Designing a minibinder for an HTH asnC-type domain-containing protein

The target is an HTH asnC-type domain-containing protein from unclassified Candidatus Rokubacteria.

Target sequence: MALKGLDDIDSRILTELQKNGRVPNIELADAVGLSPSQCLRRLRRIEGLGIIRGYTTLLSTEALGLGVTAFTRVSVEKHGHAPTQAFERGVQRIPEVLECYSLTGEADYLLRVVAPDLTGYSDVLTGKIMPLPGVTSVNSALVLREIKHITALPLQYARRG

Starting binder sequence: GSEPPSENLLGVGFLNFDEELAKKMKPEDYSKYLDKEYEEFKKKHGEKITKELAEAFKLSEEEVIKIGDKTFEKAKEYLLRLQKKVKQ

The two are predicted to dock like this:
Amino acid sequence: MALKGLDDIDSRILTELQKNGRVPNIELADAVGLSPSQCLRRLRRIEGLGIIRGYTTLLSTEALGLGVTAFTRVSVEKHGHAPTQAFERGVQRIPEVLECYSLTGEADYLLRVVAPDLTGYSDVLTGKIMPLPGVTSVNSALVLREIKHITALPLQYARRG
Amino acid sequence: GSEPPSENLLGVGFLNFDEELAKKMKPEDYSKYLDKEYEEFKKKHGEKITKELAEAFKLSEEEVIKIGDKTFEKAKEYLLRLQKKVKQ
């Protein structure tokens, strides 16, 4: 939607918002060198462009007792379209599956899965993921340590070109 | 065979349903085949993976092995059900 270049001030606003989506307008304005009214008008225009998909809260998996993150590759029987659609609908209903991607190649999926502990992950895998329609294989990679995890997107590719 | 799994021991390698092999085998033979494949996987990869998981999740190696064995048994039950479907 908003595929045209951002000016430098727009980019600075987005940089600050990606650090703290609850930043008060007065503080945001100071950070980007605008009056509060100018900043608010720019922000409303940016919000109208569809670049900001929403505001949300990030929670700590550790604080919630979710001690396991796993990446689970799933293969689904490839005859026709019905098994993949049924699989995709089924995966939507599993709250422990945070992300599901269809990957290049034949109908392979990559799931990001959270669970409280190894027993919990085993229960999700065998009780919720394997029984999904059409599943023929699963391959788990458990996260041993999280090296980098950021939410801020680089803005340089959306600037003037 | 297939390529060995690159990393995770908790049922990863034997969760690959080989339909043509399953069609050829009696259920009791297929069950023994799956047990054998799991034992070979544990022999080849189990020590390293068990130690990594035990350290990362602060469990004893014995606890990790028990979780892995339980996961395999449930996965085997699923694979035997798939076998039954394809032989009909």

Every structure and every effect on binding described here is predicted by computation, and none has been measured.

What happens if the starting binder takes Val12→Asp in a loop and Tyr78→Trp in helix 3? The predicted effect is positive. Val12 only grazes the target's Ser140, whereas the polar Asp12 forms a hydrogen bond with the target's Asn139. Tyr78 lies against the target's Met130 and hydrogen-bonds to the backbone of Met130 and Val135. Trp78 gives up the bond to Val135, keeps the other, and spreads its larger ring over the target's Met130, Val135 and Thr136. Either the new bond or the broader coverage could be responsible. Both swaps are carried forward into the best design so far.

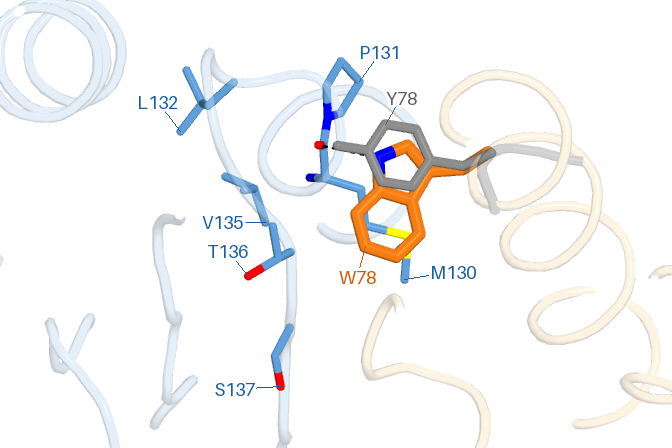
Tyr78→Trp is shown near the target's Met130, Val135 and Thr136, with the old side chain gray, the new one orange and target residues blue. Here and below, any dashes link polar atoms that lie close in one sampled model; the description keeps to bonds found in a majority of the models.

How does this design respond to Leu15→Val in the loop and Phe57→Arg in helix 2? Here the predicted effect is negative, and neither swap stays. Val15 retains leucine's contacts with the target's Met130 and Val138, including the backbone hydrogen bond to Val138. Arg57 still meets the target's Val68 and Leu118, and adds a hydrogen bond to the backbone of its Gly67. However, a charge now replaces an aromatic ring beside hydrophobic side chains, which may cost more than the bond returns. The binder's Phe17 also loses its packing against the target's Thr136.

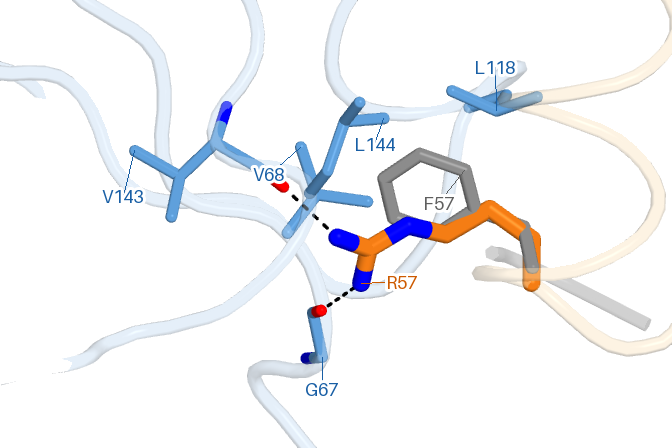
Phe57→Arg is shown with the target's Gly67, Val68 and Leu118.

What about Asn8→Gln in the loop, Glu52→Tyr in helix 2 and Ile67→Ala in helix 3? The predicted effect is strongly negative, so all are discarded. Position 8 stays at the fringe, and Tyr52 makes fuller contact with the target's Leu144 than glutamate does. Ile67 rests against the target's Leu118, but the shorter alanine loses that contact and just brushes the target's Thr119. The binder's Leu53 and Ala75 also come away from the target's Leu142 and Met130, although its Phe57 gains Leu142 and its Lys70 forms a salt bridge with the target's Asp123. Lost hydrophobic bulk at 67 is a plausible cause, without being isolated.

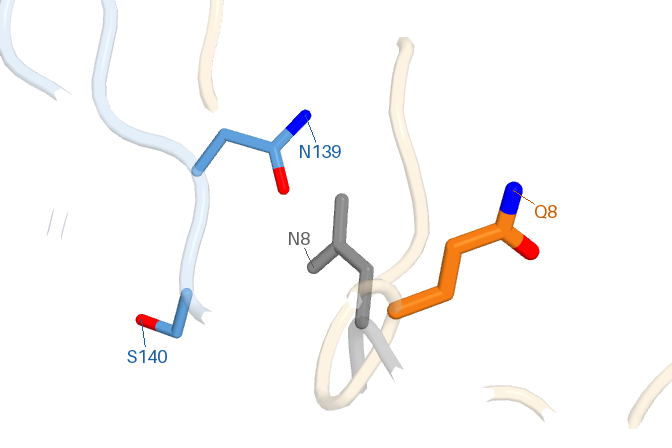
Asn8→Gln appears beside the target's Asn139 and Ser140.

Suppose the swaps are Leu9→Arg in the loop and Leu53→Val in helix 2: what follows? The predicted effect is neutral, and the best design so far stands. Arg9 gives up leucine's contact with the target's Leu142, while Val53 keeps its own contact there and adds the target's Leu118 as the binder shifts. The loss and gain may offset each other, or both may matter little.

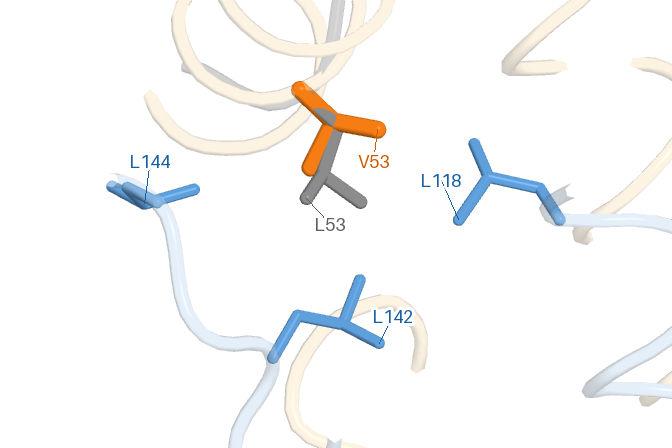
Leu53→Val is drawn with the target's Leu118, Leu142 and Leu144.

What do Asn8→His in the loop and Glu52→Met in helix 2 do together? Their predicted effect is negligible, and they are not kept. Asn8 has only glancing contact with the target's Asn139 and Ser140, and histidine finds no lasting partner. Met52 settles against the target's Leu144, which glutamate only skims. That hydrophobic pairing makes chemical sense, yet brings no net benefit in this combination.

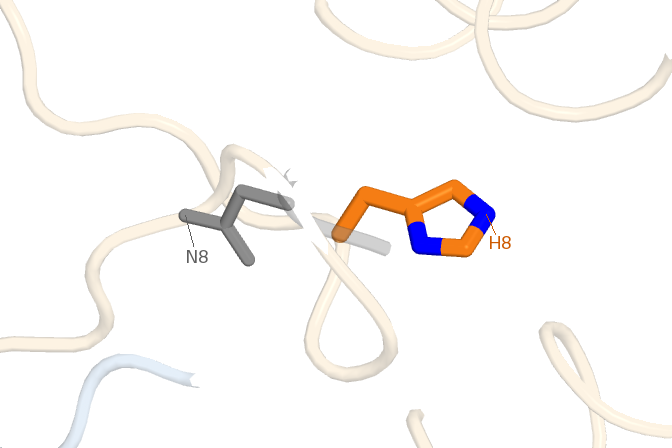
Asn8→His is shown with the old binder laid onto the new pose and no target residue near enough to draw.

Where do Ser2→His in the loop, Glu52→Asn in helix 2 and Ala75→Glu in helix 3 lead? They have a negative predicted effect and are dropped. Position 2 has no stable target contact either way, and position 52 still only skims the target's Leu144. Glu75 lies against the target's Met130 as alanine does, but brings a charge to a hydrophobic neighbor. The binder's Leu15 meanwhile loses the target's Met130 and Val138, backbone bond included, though its Asn16 gains a hydrogen bond to the target's Ser137. One reading is that glutamate unsettles the loop's fit around Met130.

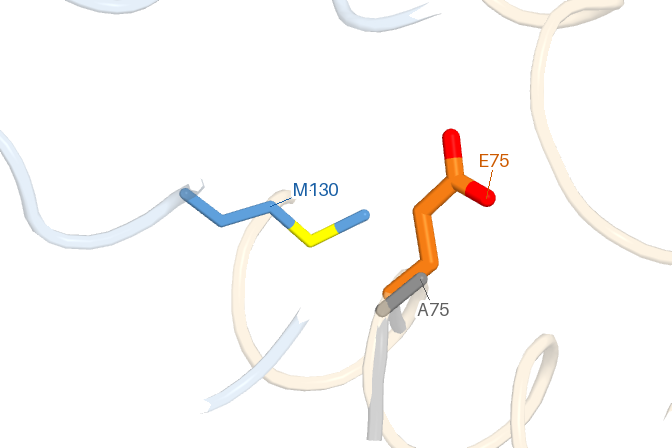
Ala75→Glu is shown next to the target's Met130.

How do Glu3→Ala in the loop and Ile67→Asn in helix 3 fare? The effect is predicted to be negative, leaving the best design so far unchanged. Neither residue at position 3 engages the target. Asn67 still reaches the target's Leu118, so the contacts alone do not explain the result. A polar amide is probably a poorer partner for leucine than isoleucine is. Taken with the alanine trial, this suggests that position 67 needs both size and hydrophobicity.

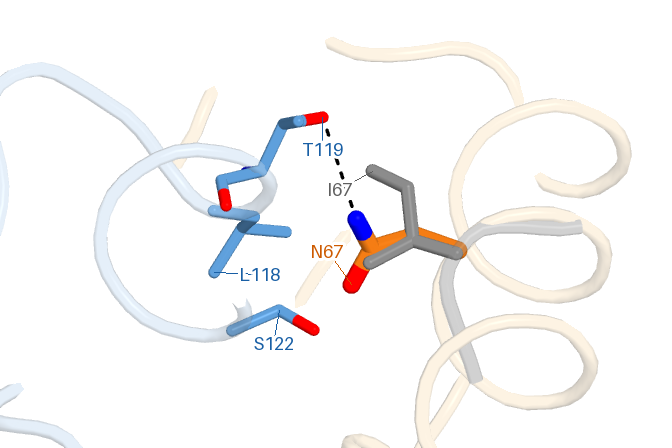
Ile67→Asn appears with the target's Leu118, Thr119 and Ser122.

What comes of the loop swaps Pro4→Leu and Leu9→Gln? The predicted effect is neutral, and neither is adopted. Position 4 remains without a target partner, while Gln9 trades leucine's contact with the target's Leu142 for a faint one with its Ser140. The binder's Asp12 moves its hydrogen bonding from the target's Asn139 to Ser140, and its Leu15 leaves the target's Met130. Since arginine and glutamine are both tolerated at position 9, the leucine there seems dispensable.

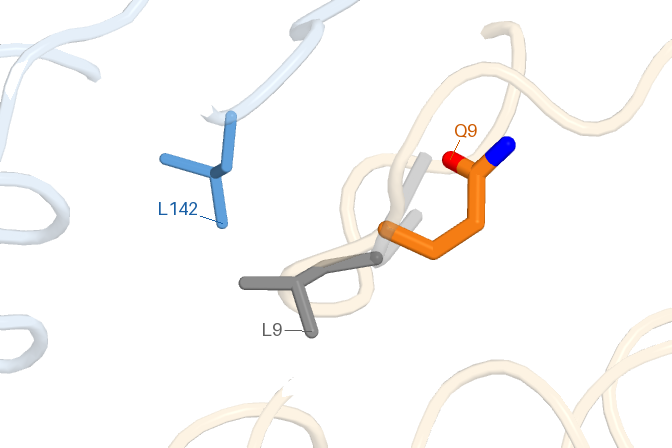
Leu9→Gln is drawn beside the target's Leu142.

What if the loop takes Asp12→Val and helix 3 takes Trp78→Phe? The predicted effect is negative, so Asp12 and Trp78 remain. Valine cannot make the side-chain hydrogen bond to the target's Asn139 and only grazes its Leu125 and Ser140. Phe78 still lies against the target's Met130, but lacks the ring NH needed to bond to that backbone, and no longer covers the target's Val135 and Thr136. This agrees with the first trial, though again the two positions change together and their shares cannot be separated.

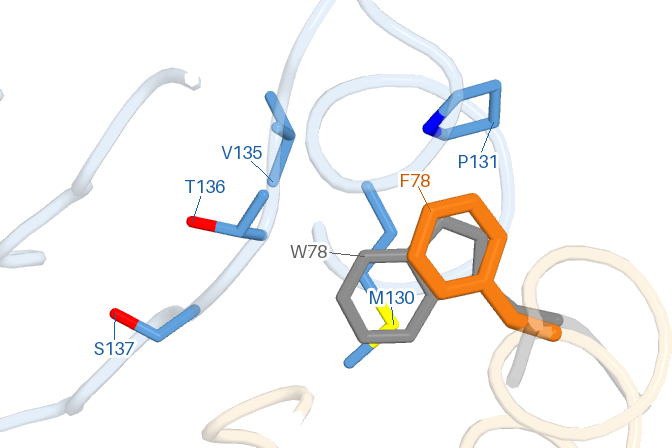
Trp78→Phe is shown among the target's Met130, Val135 and Thr136.

What should we expect from Ser2→Asp and Leu15→Trp in the loop, with Leu53→Arg in helix 2? Overall the predicted effect is neutral, and none is retained. Position 2 stays uninvolved, and Arg53 maintains contact with the target's Leu142. Trp15 preserves the contacts with the target's Met130 and Val138 and adds a hydrogen bond from its backbone to the target's Ser137. The binder shifts, bringing its Gly13, Phe14 and Phe57 to the target's Ser140, Asn139 and Leu142, respectively, while its Asp12 loses the bond to Asn139. Added contacts need not mean stronger predicted binding.

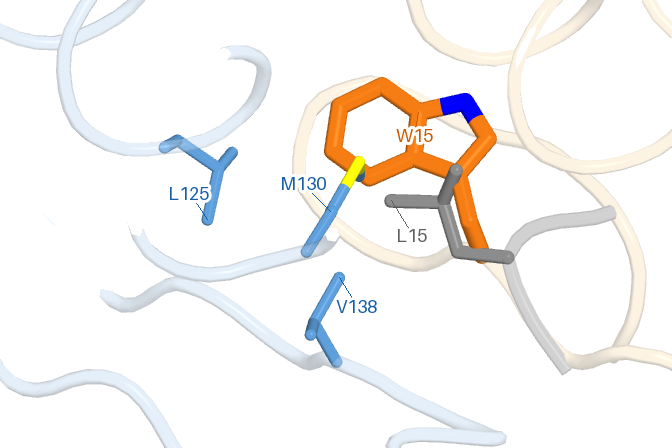
Leu15→Trp appears with the target's Leu125, Met130 and Val138.

And what of Leu10→Phe and Leu15→Gly in the loop, with Lys70→Arg in helix 3? The predicted effect is positive, and all three join the best design so far. Leu10 scarcely reaches the target's Leu125, but Phe10 nestles among the target's Tyr121, Ser122, Leu125, Ser140 and Leu142, and its backbone hydrogen-bonds to Ser140. The ring thus spans a target helix and strand. Gly15 sheds leucine's packing against the target's Met130 and Val138, yet keeps the backbone bond to Val138. Arg70 forms a salt bridge with the target's Asp123, where lysine has no steady partner. The aromatic fit and the charge pair are both likely contributors, but no swap is tested alone.

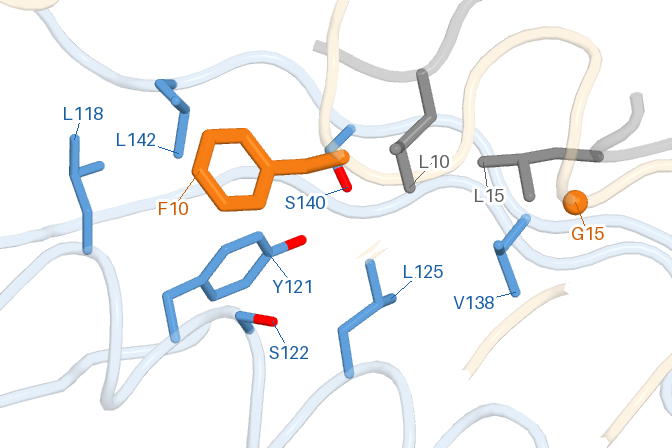
Leu10→Phe and Leu15→Gly are shown near the target's Tyr121, Leu125, Val138 and Leu142, with the old binder laid onto the new pose.

From that design, what results from Glu7→Asn in the loop and Thr50→Val in helix 2? The predicted effect is negligible, and both are set aside. Unlike glutamate, Asn7 leans on the target's Leu142 and hydrogen-bonds to its backbone. Position 50 makes no lasting target contact in either form. The contacts do not explain why the added bond brings no gain.

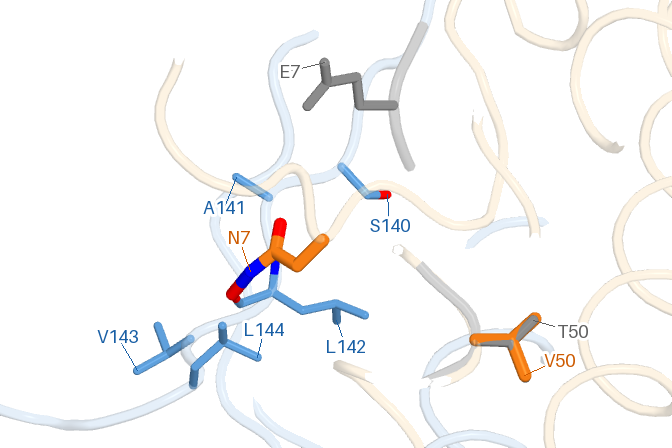
Glu7→Asn and Thr50→Val are drawn with the target's Ser140 through Leu144, with the old binder laid onto the new pose.

How does the binder take Glu52→Ile in helix 2 and Leu59→Phe in the loop after it? This pair has a negative predicted effect and is not kept. In the best design so far, Glu52 already sits against the target's Leu144, and isoleucine does the same. Phe59 retains leucine's contact with the target's Leu118 and extends to its Asp117. A bulky ring might fit awkwardly beside that acid, but the contacts give no clear cause.

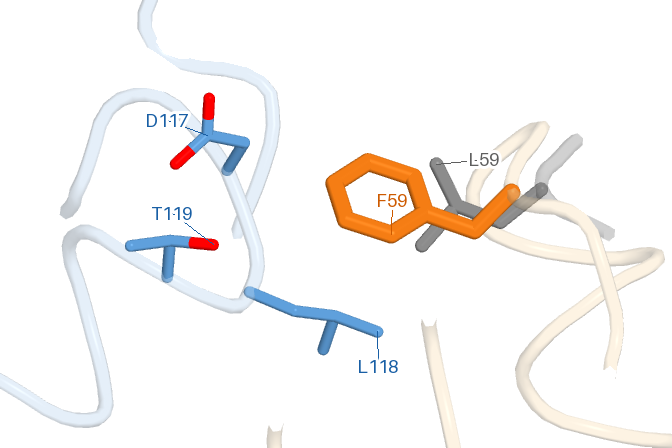
Leu59→Phe is shown by the target's Asp117, Leu118 and Thr119.

What happens with Phe10→Asn and Gly11→Thr in the loop and Trp78→Arg in helix 3? The predicted effect is strongly negative, and the swaps are rejected. The binder can no longer be placed reliably on the target, so its new contacts are unknown. It has lost the ring beside the target's Tyr121 and Leu125 and the ring over the target's Met130 and Val135, both to polar side chains. That is the likeliest explanation, although replacing Gly11, which only brushes the target's Val138, could also restrict the loop's shape.

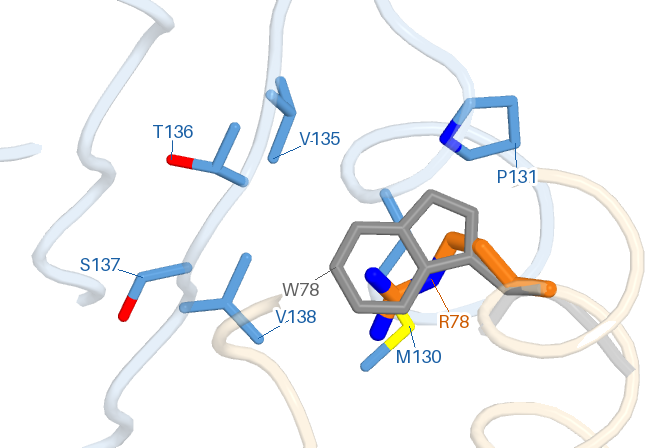
Trp78→Arg appears near the target's Met130, Val135 and Thr136, with the variant laid onto the earlier design's pose.

What do Ser31→Ala and Glu37→Arg, both in helix 2, bring? Their predicted effect is neutral, and they are not carried forward. Neither position holds a contact with the target before or after, which probably explains why even a charge reversal is tolerated.

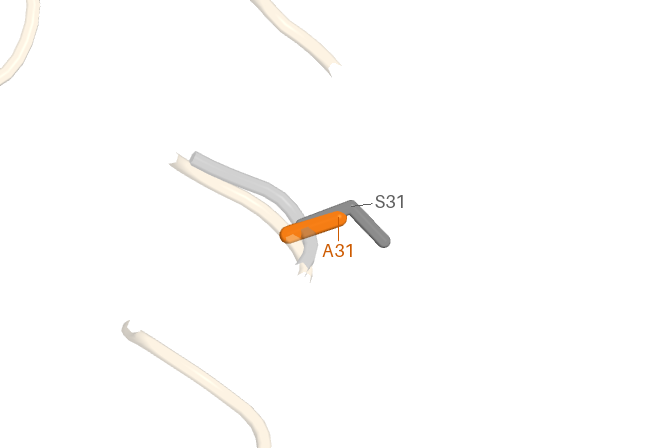
Ser31→Ala is shown with no target residue close enough to draw.

The best design overall carries Leu10→Phe, Val12→Asp, Leu15→Gly, Lys70→Arg and Tyr78→Trp. Relative to the start, their combined predicted effect is strongly positive, and the interface is modelled with confidence.

Final binder sequence: GSEPPSENLFGDGFGNFDEELAKKMKPEDYSKYLDKEYEEFKKKHGEKITKELAEAFKLSEEEVIKIGDRTFEKAKEWLLRLQKKVKQ

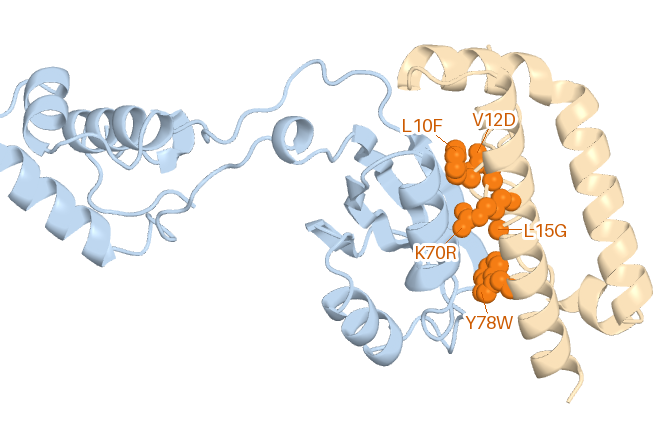
The whole final complex is shown with the target pale blue, the binder pale orange and the side chains that differ from the start as orange spheres.

What, then, does this target want from a binder? The predictions favor aromatic anchors: phenylalanine at binder position 10, among the target's Tyr121, Leu125 and Leu142, and tryptophan at 78, covering the target's Met130 and bonding to its backbone. They favor a loop that follows the target's strand, with binder positions 15 and 17 making backbone bonds to the target's Val138 and Thr136, and Asp12 reaching the target's Asn139. Position 15 can do this without a side chain. Around the target's Leu118, they favor the binder's hydrophobic Phe57, Leu59 and Ile67, while its positively charged Arg70 and Lys74 face the target's Asp123.

Because the swaps come in groups, each preference is an inference. With that caution, the predictions argue against polar replacements for the aromatic anchors, charges at binder positions 57 and 75, and a small or polar residue at 67. Designs with a more hydrophobic residue at 52 show no predicted gain, and neither does the design changed only away from the interface.